Reshaping a nanobody against a PTS EIIB domain

The target was a PTS EIIB type-3 domain-containing protein from Bacillota: MLNIVLLCQFGASTGMLAERIKTAAAKRGEEAIVNAYSFSRIRDVIDGADVILLGPQIRFQKAALEKEYADKGVPFTVIDTQAYGMLNGDRIYSDAKARIEEYNKG

The starting binder was a nanobody: QVQLVESGGGLVQAGGSLRLSCAASGSISIIIYSGWYRQAPGKQRELVATILLGGFTEYADSVKGRFTISRDNAKNTVYLQMNSLKPEDTAVYYCRHINLEGSDVYDYWGQGTQVTVSS

In silico complex, binder last:
Amino acid sequence: MLNIVLLCQFGASTGMLAERIKTAAAKRGEEAIVNAYSFSRIRDVIDGADVILLGPQIRFQKAALEKEYADKGVPFTVIDTQAYGMLNGDRIYSDAKARIEEYNKG
Amino acid sequence: QVQLVESGGGLVQAGGSLRLSCAASGSISIIIYSGWYRQAPGKQRELVATILLGGFTEYADSVKGRFTISRDNAKNTVYLQMNSLKPEDTAVYYCRHINLEGSDVYDYWGQGTQVTVSS
């Protein structure tokens, strides 16, 4: 069961997205924990995450966050901007899994 | 290059209404995210309402049921209809677009428009 953490400036849009991602996992016969948080909560929520998804509105934070939390062993990725705009939970779930796989190979 | 210009602000009595406009000019690009933000004196800028490319909208709890975000794609304009205004809504209101231009993602902000709600 994957633990997917979404971060953005506030949770309203990402809460709706979290439900779309959970639905995408369920359609594949999979279970995922998907929760959305304010970017400021990262220290509280990064432990136990399999991947951190960043909303495009905070995309410039990726490099600094990767450096600050390098020792946590958690991959970061920015949600595809067009997929975010369409709340495309299927694309975002697939991208999250691909990012985890890429990270584990490296 | 895109420029965002807000309009429609002003002074209004509590209980009144205003409609803010955010007109985008310049090169055509795909607007993925539009947001209205506000900043009251001495406070941090806060998100008020969003509309996404797919038409999905979300609102801050403090404005739900009173404010409505909408867009007119033909005019490249995003609106914020503000009803039942309260003195607590007094702020400078800014619009933000996140656009896709080819494969690149750009942020644009307007200069802001003042909304003052008197009791």

The site combined target loops bearing Gln9, Phe10, Ser13, Gln57 and Leu87 with helical residues including Met16, Arg59, Thr81 and Tyr84 to Met86. The binder's CDR2 lay along Gly85 to Leu87, CDR3 faced Gln57 and Arg59, and framework residues met Gln9 and Phe10. Numbering runs sequentially along each chain, not by an antibody scheme.

All structures and outcomes came from computation, not experiment. Every change was made to the binder, and each variant was built on the best design so far, the incumbent.

1. Relative to the starting design, Leu53Tyr/Val105Ile/Asp107Asn was predicted to strongly disfavor complex formation. Leu53 had rested on the target's Gly85 and Met86, Val105 on Arg59 and Thr81, and Asp107 had formed a salt bridge with Arg59. No reliable pose emerged. Neutral asparagine cannot pair charges with arginine, though the two bulkier side chains could also have contributed.

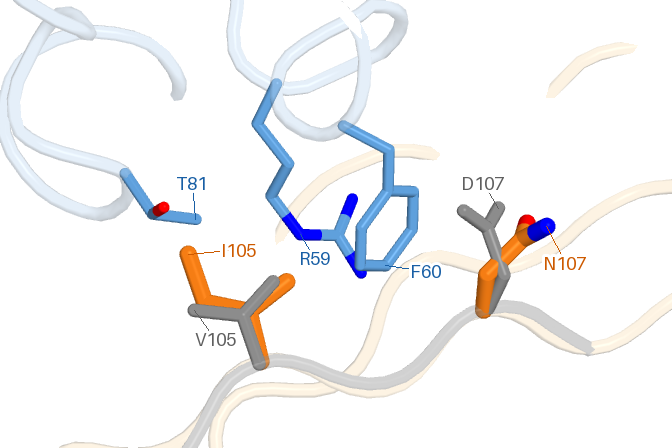
Val105Ile and Asp107Asn laid onto the earlier pose near Arg59, Phe60 and Thr81, with old side chains gray, new ones orange and target residues blue. Only one of the repeated predictions is pictured each time, with dashes for its possible hydrogen bonds; the description keeps to bonds found in a majority of the models.

2. Ile32Val/Thr50Asn/Leu53Thr brought a decline in predicted binding. Val32 still met the target's Thr81, but Asn50 lost a marginal contact with Ser13. Thr53 kept Met86 while giving up both packing and a backbone hydrogen bond at Gly85, and the binder's Glu58 lost its bond to the Ser13 backbone. A looser CDR2 plausibly explained the decline.

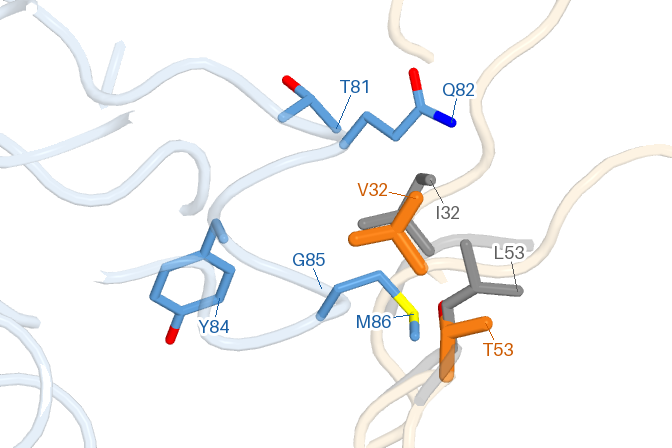
Leu53Thr and Ile32Val beside the target's Thr81, Gly85 and Met86.

3. With Phe56Val/Arg96Thr/Val105Trp, the complex was expected to be far less stable. Phe56 had covered the target's Met16, Arg20, Met86 and Leu87, while Arg96 had hydrogen-bonded to Gln9 and the Gln57 backbone. Both replacements were much shorter, and tryptophan added bulk near Arg59. Without a dependable pose, these effects could not be separated.

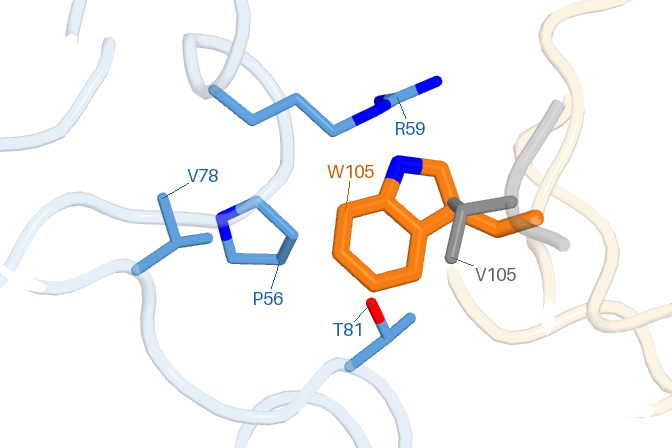
Val105Trp near the target's Pro56, Arg59, Val78 and Thr81.

4. The Gly54Ala/Glu101Asp variant's predicted binding paralleled the incumbent's. Ala54 preserved the backbone hydrogen bond to the target's Gly85, and its new methyl group reached Met86. The binder's Phe56, however, lost Arg20, and position 101 made no lasting contact either way. The gain and loss may have canceled, and the starting design stayed.

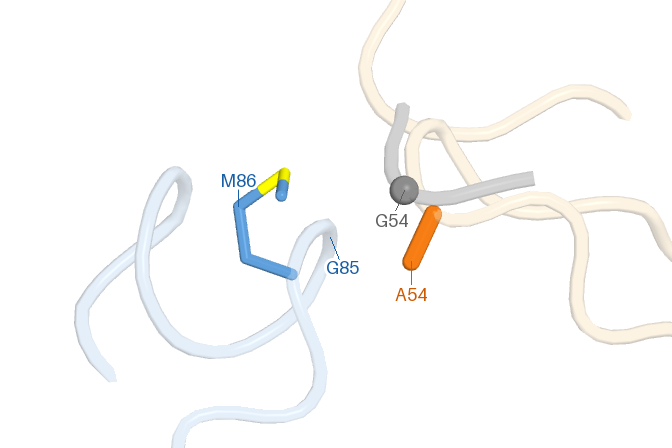
Gly54Ala next to the target's Gly85 and Met86.

5. The predicted effect of Leu53Ser/Phe56Met was much weaker binding. Both original side chains had covered the nonpolar surface around the target's Met86. Serine offers little to such a surface, and methionine replaces a rigid ring with a flexible chain. That may have undermined CDR2, but no trustworthy pose was available to show it.

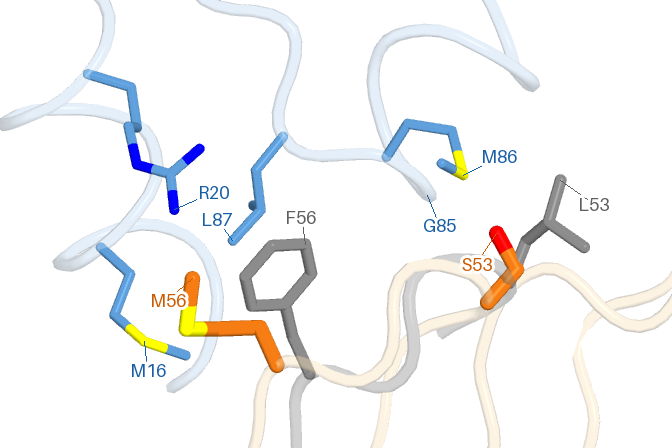
Phe56Met and Leu53Ser near the target's Met16, Arg20 and Gly85 to Leu87.

6. After Leu53Val/Gly54Ala, the binder was predicted to hold on more tightly, and this became the incumbent. Val53 packed against the target's Gly85 and Met86 without Leu53's backbone bond, while Ala54 kept its own and added Met86. Elsewhere, Leu100 reached the target's Gln82, Phe56 lost Arg20, and Val105 stopped packing against Arg59. Since Ala54 had brought no gain in variant 4, compact valine probably mattered, alone or together with alanine.

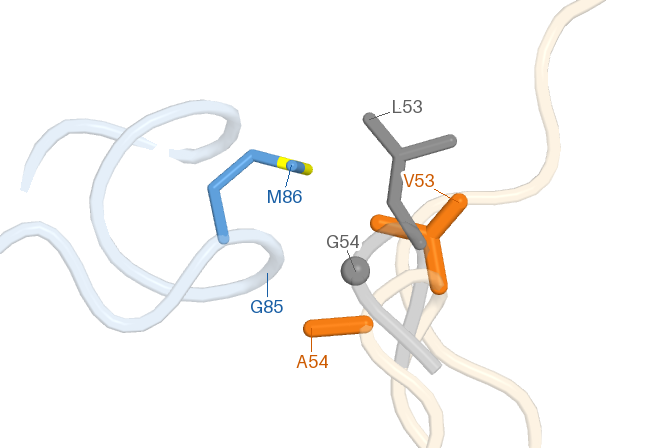
Leu53Val and Gly54Ala against the target's Gly85 and Met86.

7. Relative to the incumbent, Ser34Thr/Val53Leu/Ala54Asn was predicted to strongly disfavor the complex, and it gave no reliable pose. Ser34 had made no lasting contact, and Leu53 had been accommodated in the starting design. One suspect was therefore Asn54, a larger, polar group where alanine had nestled against the target's Met86, although it was not tested alone.

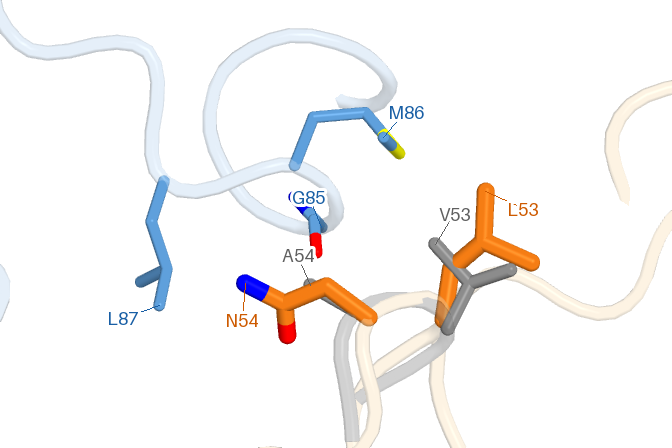
Ala54Asn and Val53Leu laid onto the earlier pose beside the target's Gly85, Met86 and Leu87.

8. Val53Tyr/Tyr59Leu/Asp107Val produced a steep decline in predicted binding, again without a credible pose. The binder's Tyr59 had only grazed the target's Phe10. The other changes echoed variant 1, putting a large ring by Gly85 and Met86 and removing the charge that paired with Arg59. Either could have been costly.

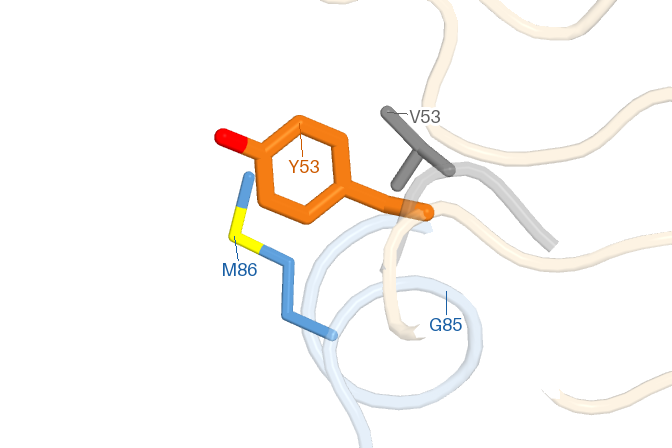
Val53Tyr by the target's Gly85 and Met86.

9. With Leu52Ile/Phe56Leu/Tyr106Asp, the complex was expected to be more stable, and all three changes were carried forward. Ile52 met the target's Tyr84, Gly85 and Leu87, as leucine had in the incumbent. Leu56 kept Met16 but left Leu87, which the binder's Ala54 now reached. Asp106 lost tyrosine's faint contact with Arg59. CDR2 may have fitted more snugly, or the added negative charge may have suited the nearby arginine.

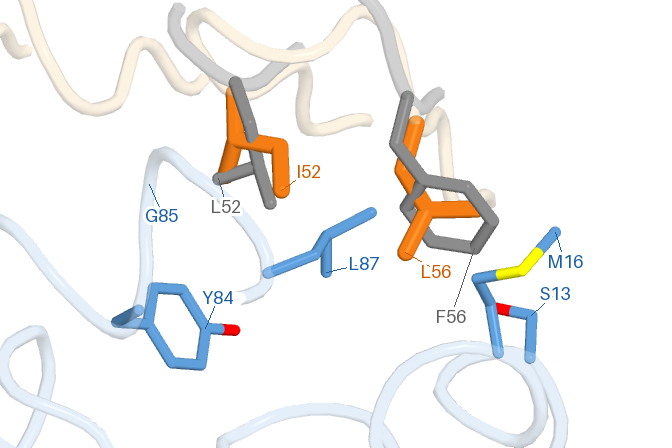
Leu52Ile and Phe56Leu near the target's Met16, Tyr84, Gly85 and Leu87.

10. The Tyr33Leu/Arg96His/Ile98Phe variant roughly matched the incumbent in predicted binding and was not kept. Leu33 and Phe98 spread beyond the target's Gln57 to Pro56, with Leu33 also reaching Tyr84 and Phe98 reaching Arg59 and Thr81. The binder's Thr50 gained a hydrogen bond to Gln57. His96, however, lost arginine's hold on Gln57, though it also removed a positive charge near Arg59. Tyr37 lost its bond to Gln9, and Ala54 left Met86. Wider packing apparently only offset the losses.

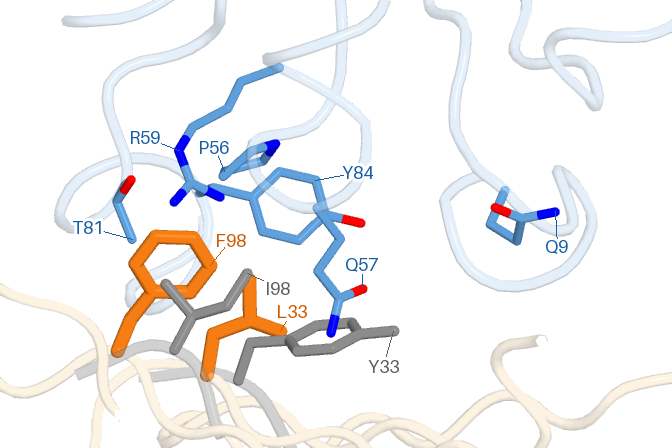
Ile98Phe and Tyr33Leu around the target's Pro56, Gln57, Arg59, Thr81 and Tyr84.

11. The computed effect of Ile52Leu/Ala54Gly/Leu56Phe, a return to three starting residues, was weaker binding. Position 52 kept its partners, and Phe56 regained the target's Leu87. Gly54 retained the Gly85 bond but no longer packed against Met86 or Leu87. Since Val53 and Asp106 remained, the result supported the incumbent's CDR2 trio as a group, perhaps through alanine's packing.

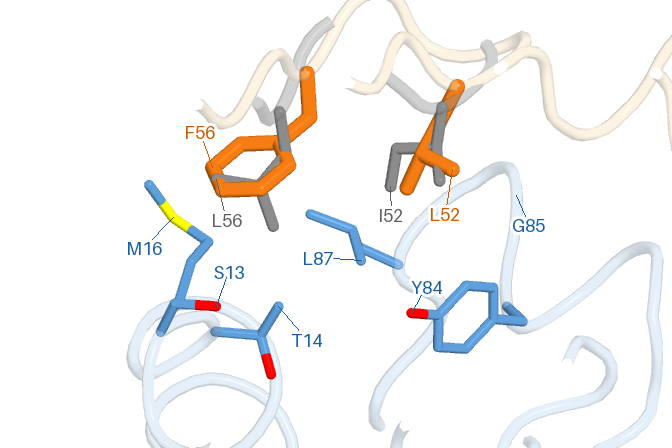
Ile52Leu and Leu56Phe near the target's Met16, Tyr84, Gly85 and Leu87.

12. After Ile32Lys/Tyr33Asp/Glu58Arg, the binder was predicted to hold on far more loosely, with no dependable pose. Ile32 and Tyr33 had rested on the target's Thr81 and Gln57, where charged replacements would probably be costly to bury. Glu58 had touched Phe10 and hydrogen-bonded to Ser13, and arginine reversed its charge and could not accept such a bond.

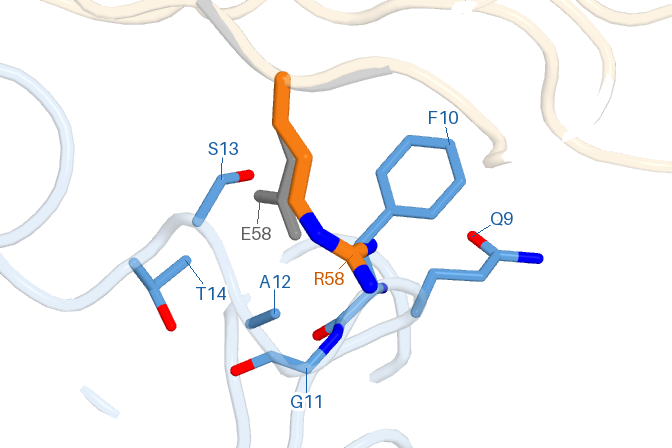
Glu58Arg laid onto the earlier pose beside the target's Gln9 to Thr14.

13. Relative to the incumbent, Tyr33Phe/Tyr59Met/Ile98Phe was predicted to strongly disfavor complex formation. Tyr33 and Ile98 had both leaned on the target's Gln57, while Tyr59 had brushed Phe10. Phe98 had been accommodated alongside Leu33 and His96 in variant 10, so it may have been crowded here, but no reliable pose emerged to confirm this.

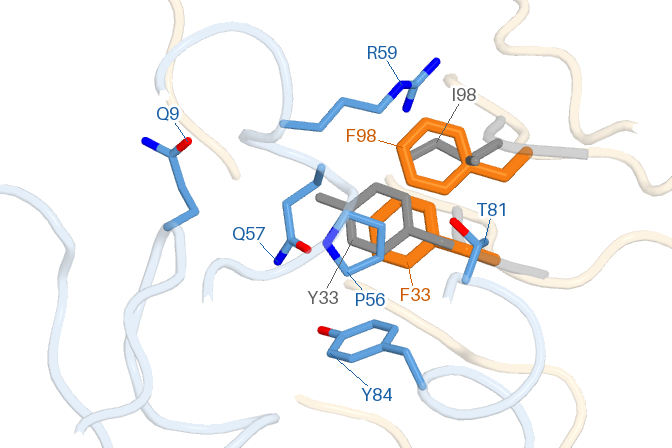
Ile98Phe and Tyr33Phe around the target's Pro56, Gln57 and Tyr84.

14. Ser29Gly/Tyr59Asp/Asn99Val gave an improvement in predicted binding and became the incumbent. None of the new residues touched the target consistently, and Asp59 gave up tyrosine's slight contact with Phe10. The contacts did not explain the gain, which might have come from loop shape or overall charge.

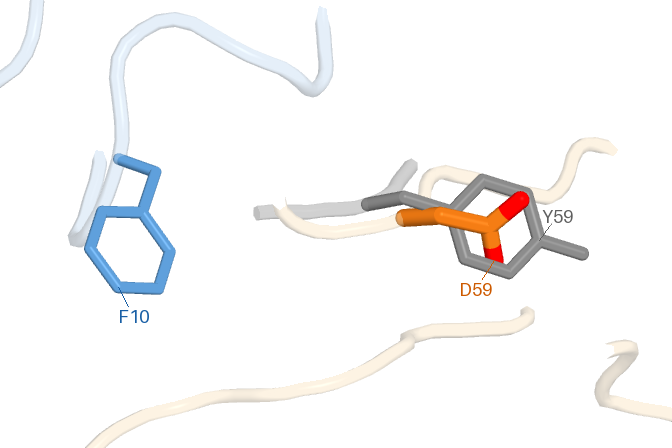
Tyr59Asp near the target's Phe10.

15. With Tyr33Phe/Val105Asn, the complex was expected to be far less stable. Phe33 still packed against the target's Gln57, but polar Asn105 lost valine's contact with Thr81, and the binder's Leu100 also left Thr81. A new salt bridge from Asp106 to Arg59 did not compensate. Uncovering Thr81 was a plausible cause, though Phe33 had also appeared in variant 13.

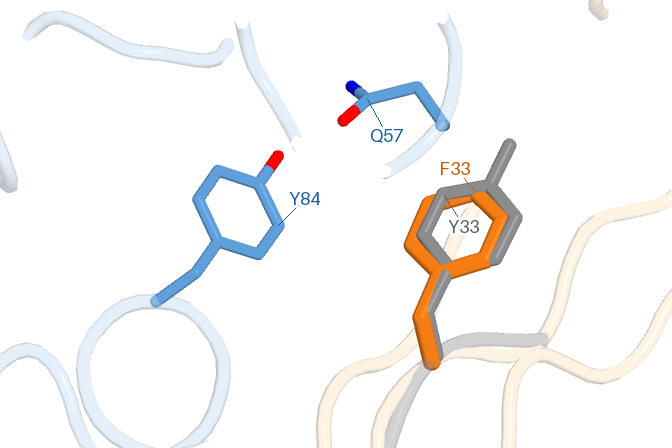
Tyr33Phe beside the target's Gln57 and Tyr84.

16. The Tyr33His/Val53Phe/Arg96His variant underperformed the incumbent in predicted binding. Phe53 still met the target's Gly85 and Met86, so a ring could fit there. His33 only skimmed Gln57 and Tyr84, however, and His96 lost arginine's packing and hydrogen bond at Gln57. Unlike variant 10, this one gained little packing in return, which may explain the difference.

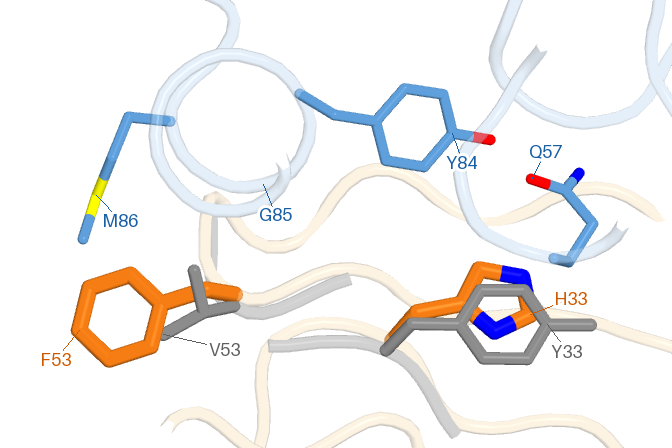
Val53Phe and Tyr33His near the target's Gln57, Tyr84, Gly85 and Met86.

17. The predicted effect of Ile52Val/Leu56Asn/Arg96Lys was weaker binding. The shorter Val52 lost the target's Leu87, and polar Asn56 touched Leu87 instead of Met16. Lys96 kept the bond to the Gln57 backbone and no longer sat close to Arg59, but it lost arginine's packing. Thinner nonpolar coverage probably outweighed any relief from charge repulsion.

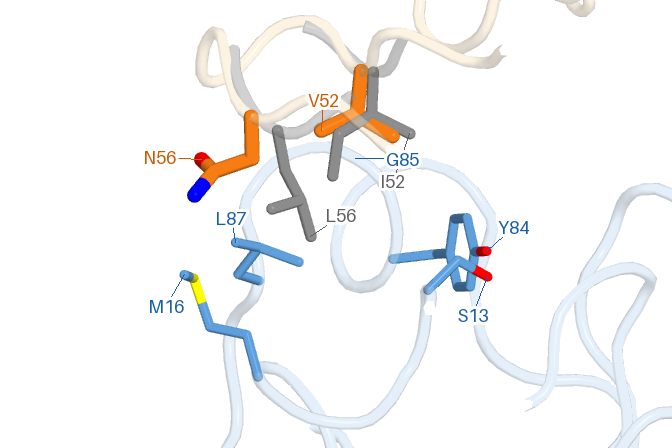
Ile52Val and Leu56Asn near the target's Met16, Tyr84, Gly85 and Leu87.

The best design overall was variant 14, which carried Ser29Gly/Leu52Ile/Leu53Val/Gly54Ala/Phe56Leu/Tyr59Asp/Asn99Val/Tyr106Asp. It had a confidently modelled interface and far better predicted binding than the start: QVQLVESGGGLVQAGGSLRLSCAASGSIGIIIYSGWYRQAPGKQRELVATIIVAGLTEDADSVKGRFTISRDNAKNTVYLQMNSLKPEDTAVYYCRHIVLEGSDVDDYWGQGTQVTVSS

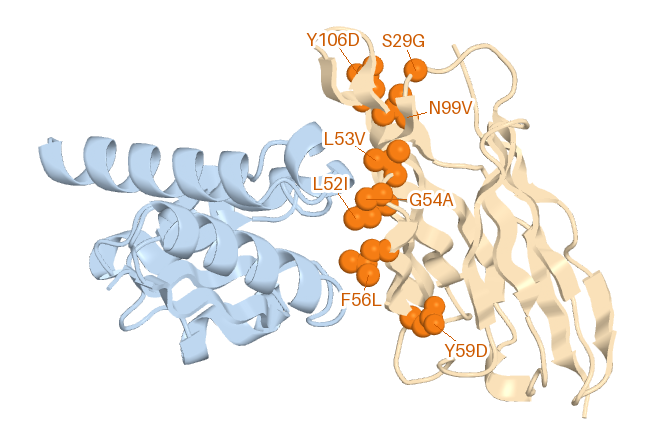
The final complex, with the target pale blue, the binder pale orange and side chains that differ from the start as orange spheres.

For this target, the predictions favored modestly sized nonpolar side chains in CDR2. The binder's Ile52, Val53 and Ala54 covered the target's Tyr84 to Leu87, with a backbone hydrogen bond from Ala54 to Gly85, while Leu56 covered Met16. Nonpolar Ile32, Leu100 and Val105 surrounded Thr81, and Tyr33 and Ile98 leaned on Gln57. The favored polar partners were Tyr37 for the target's Gln9, Glu58 for Ser13, Arg96 for the Gln57 backbone and an acidic Asp107 for Arg59, with framework Leu47 packing against Phe10.

The predictions argued against polar side chains at binder positions 53, 54, 56 and 105, large rings at 53, phenylalanine at 33, charges at 32 and 33, reversing the charge at 58, and removing it at 107. Because every variant combined changes, these preferences are better supported as combinations than as rules for single residues.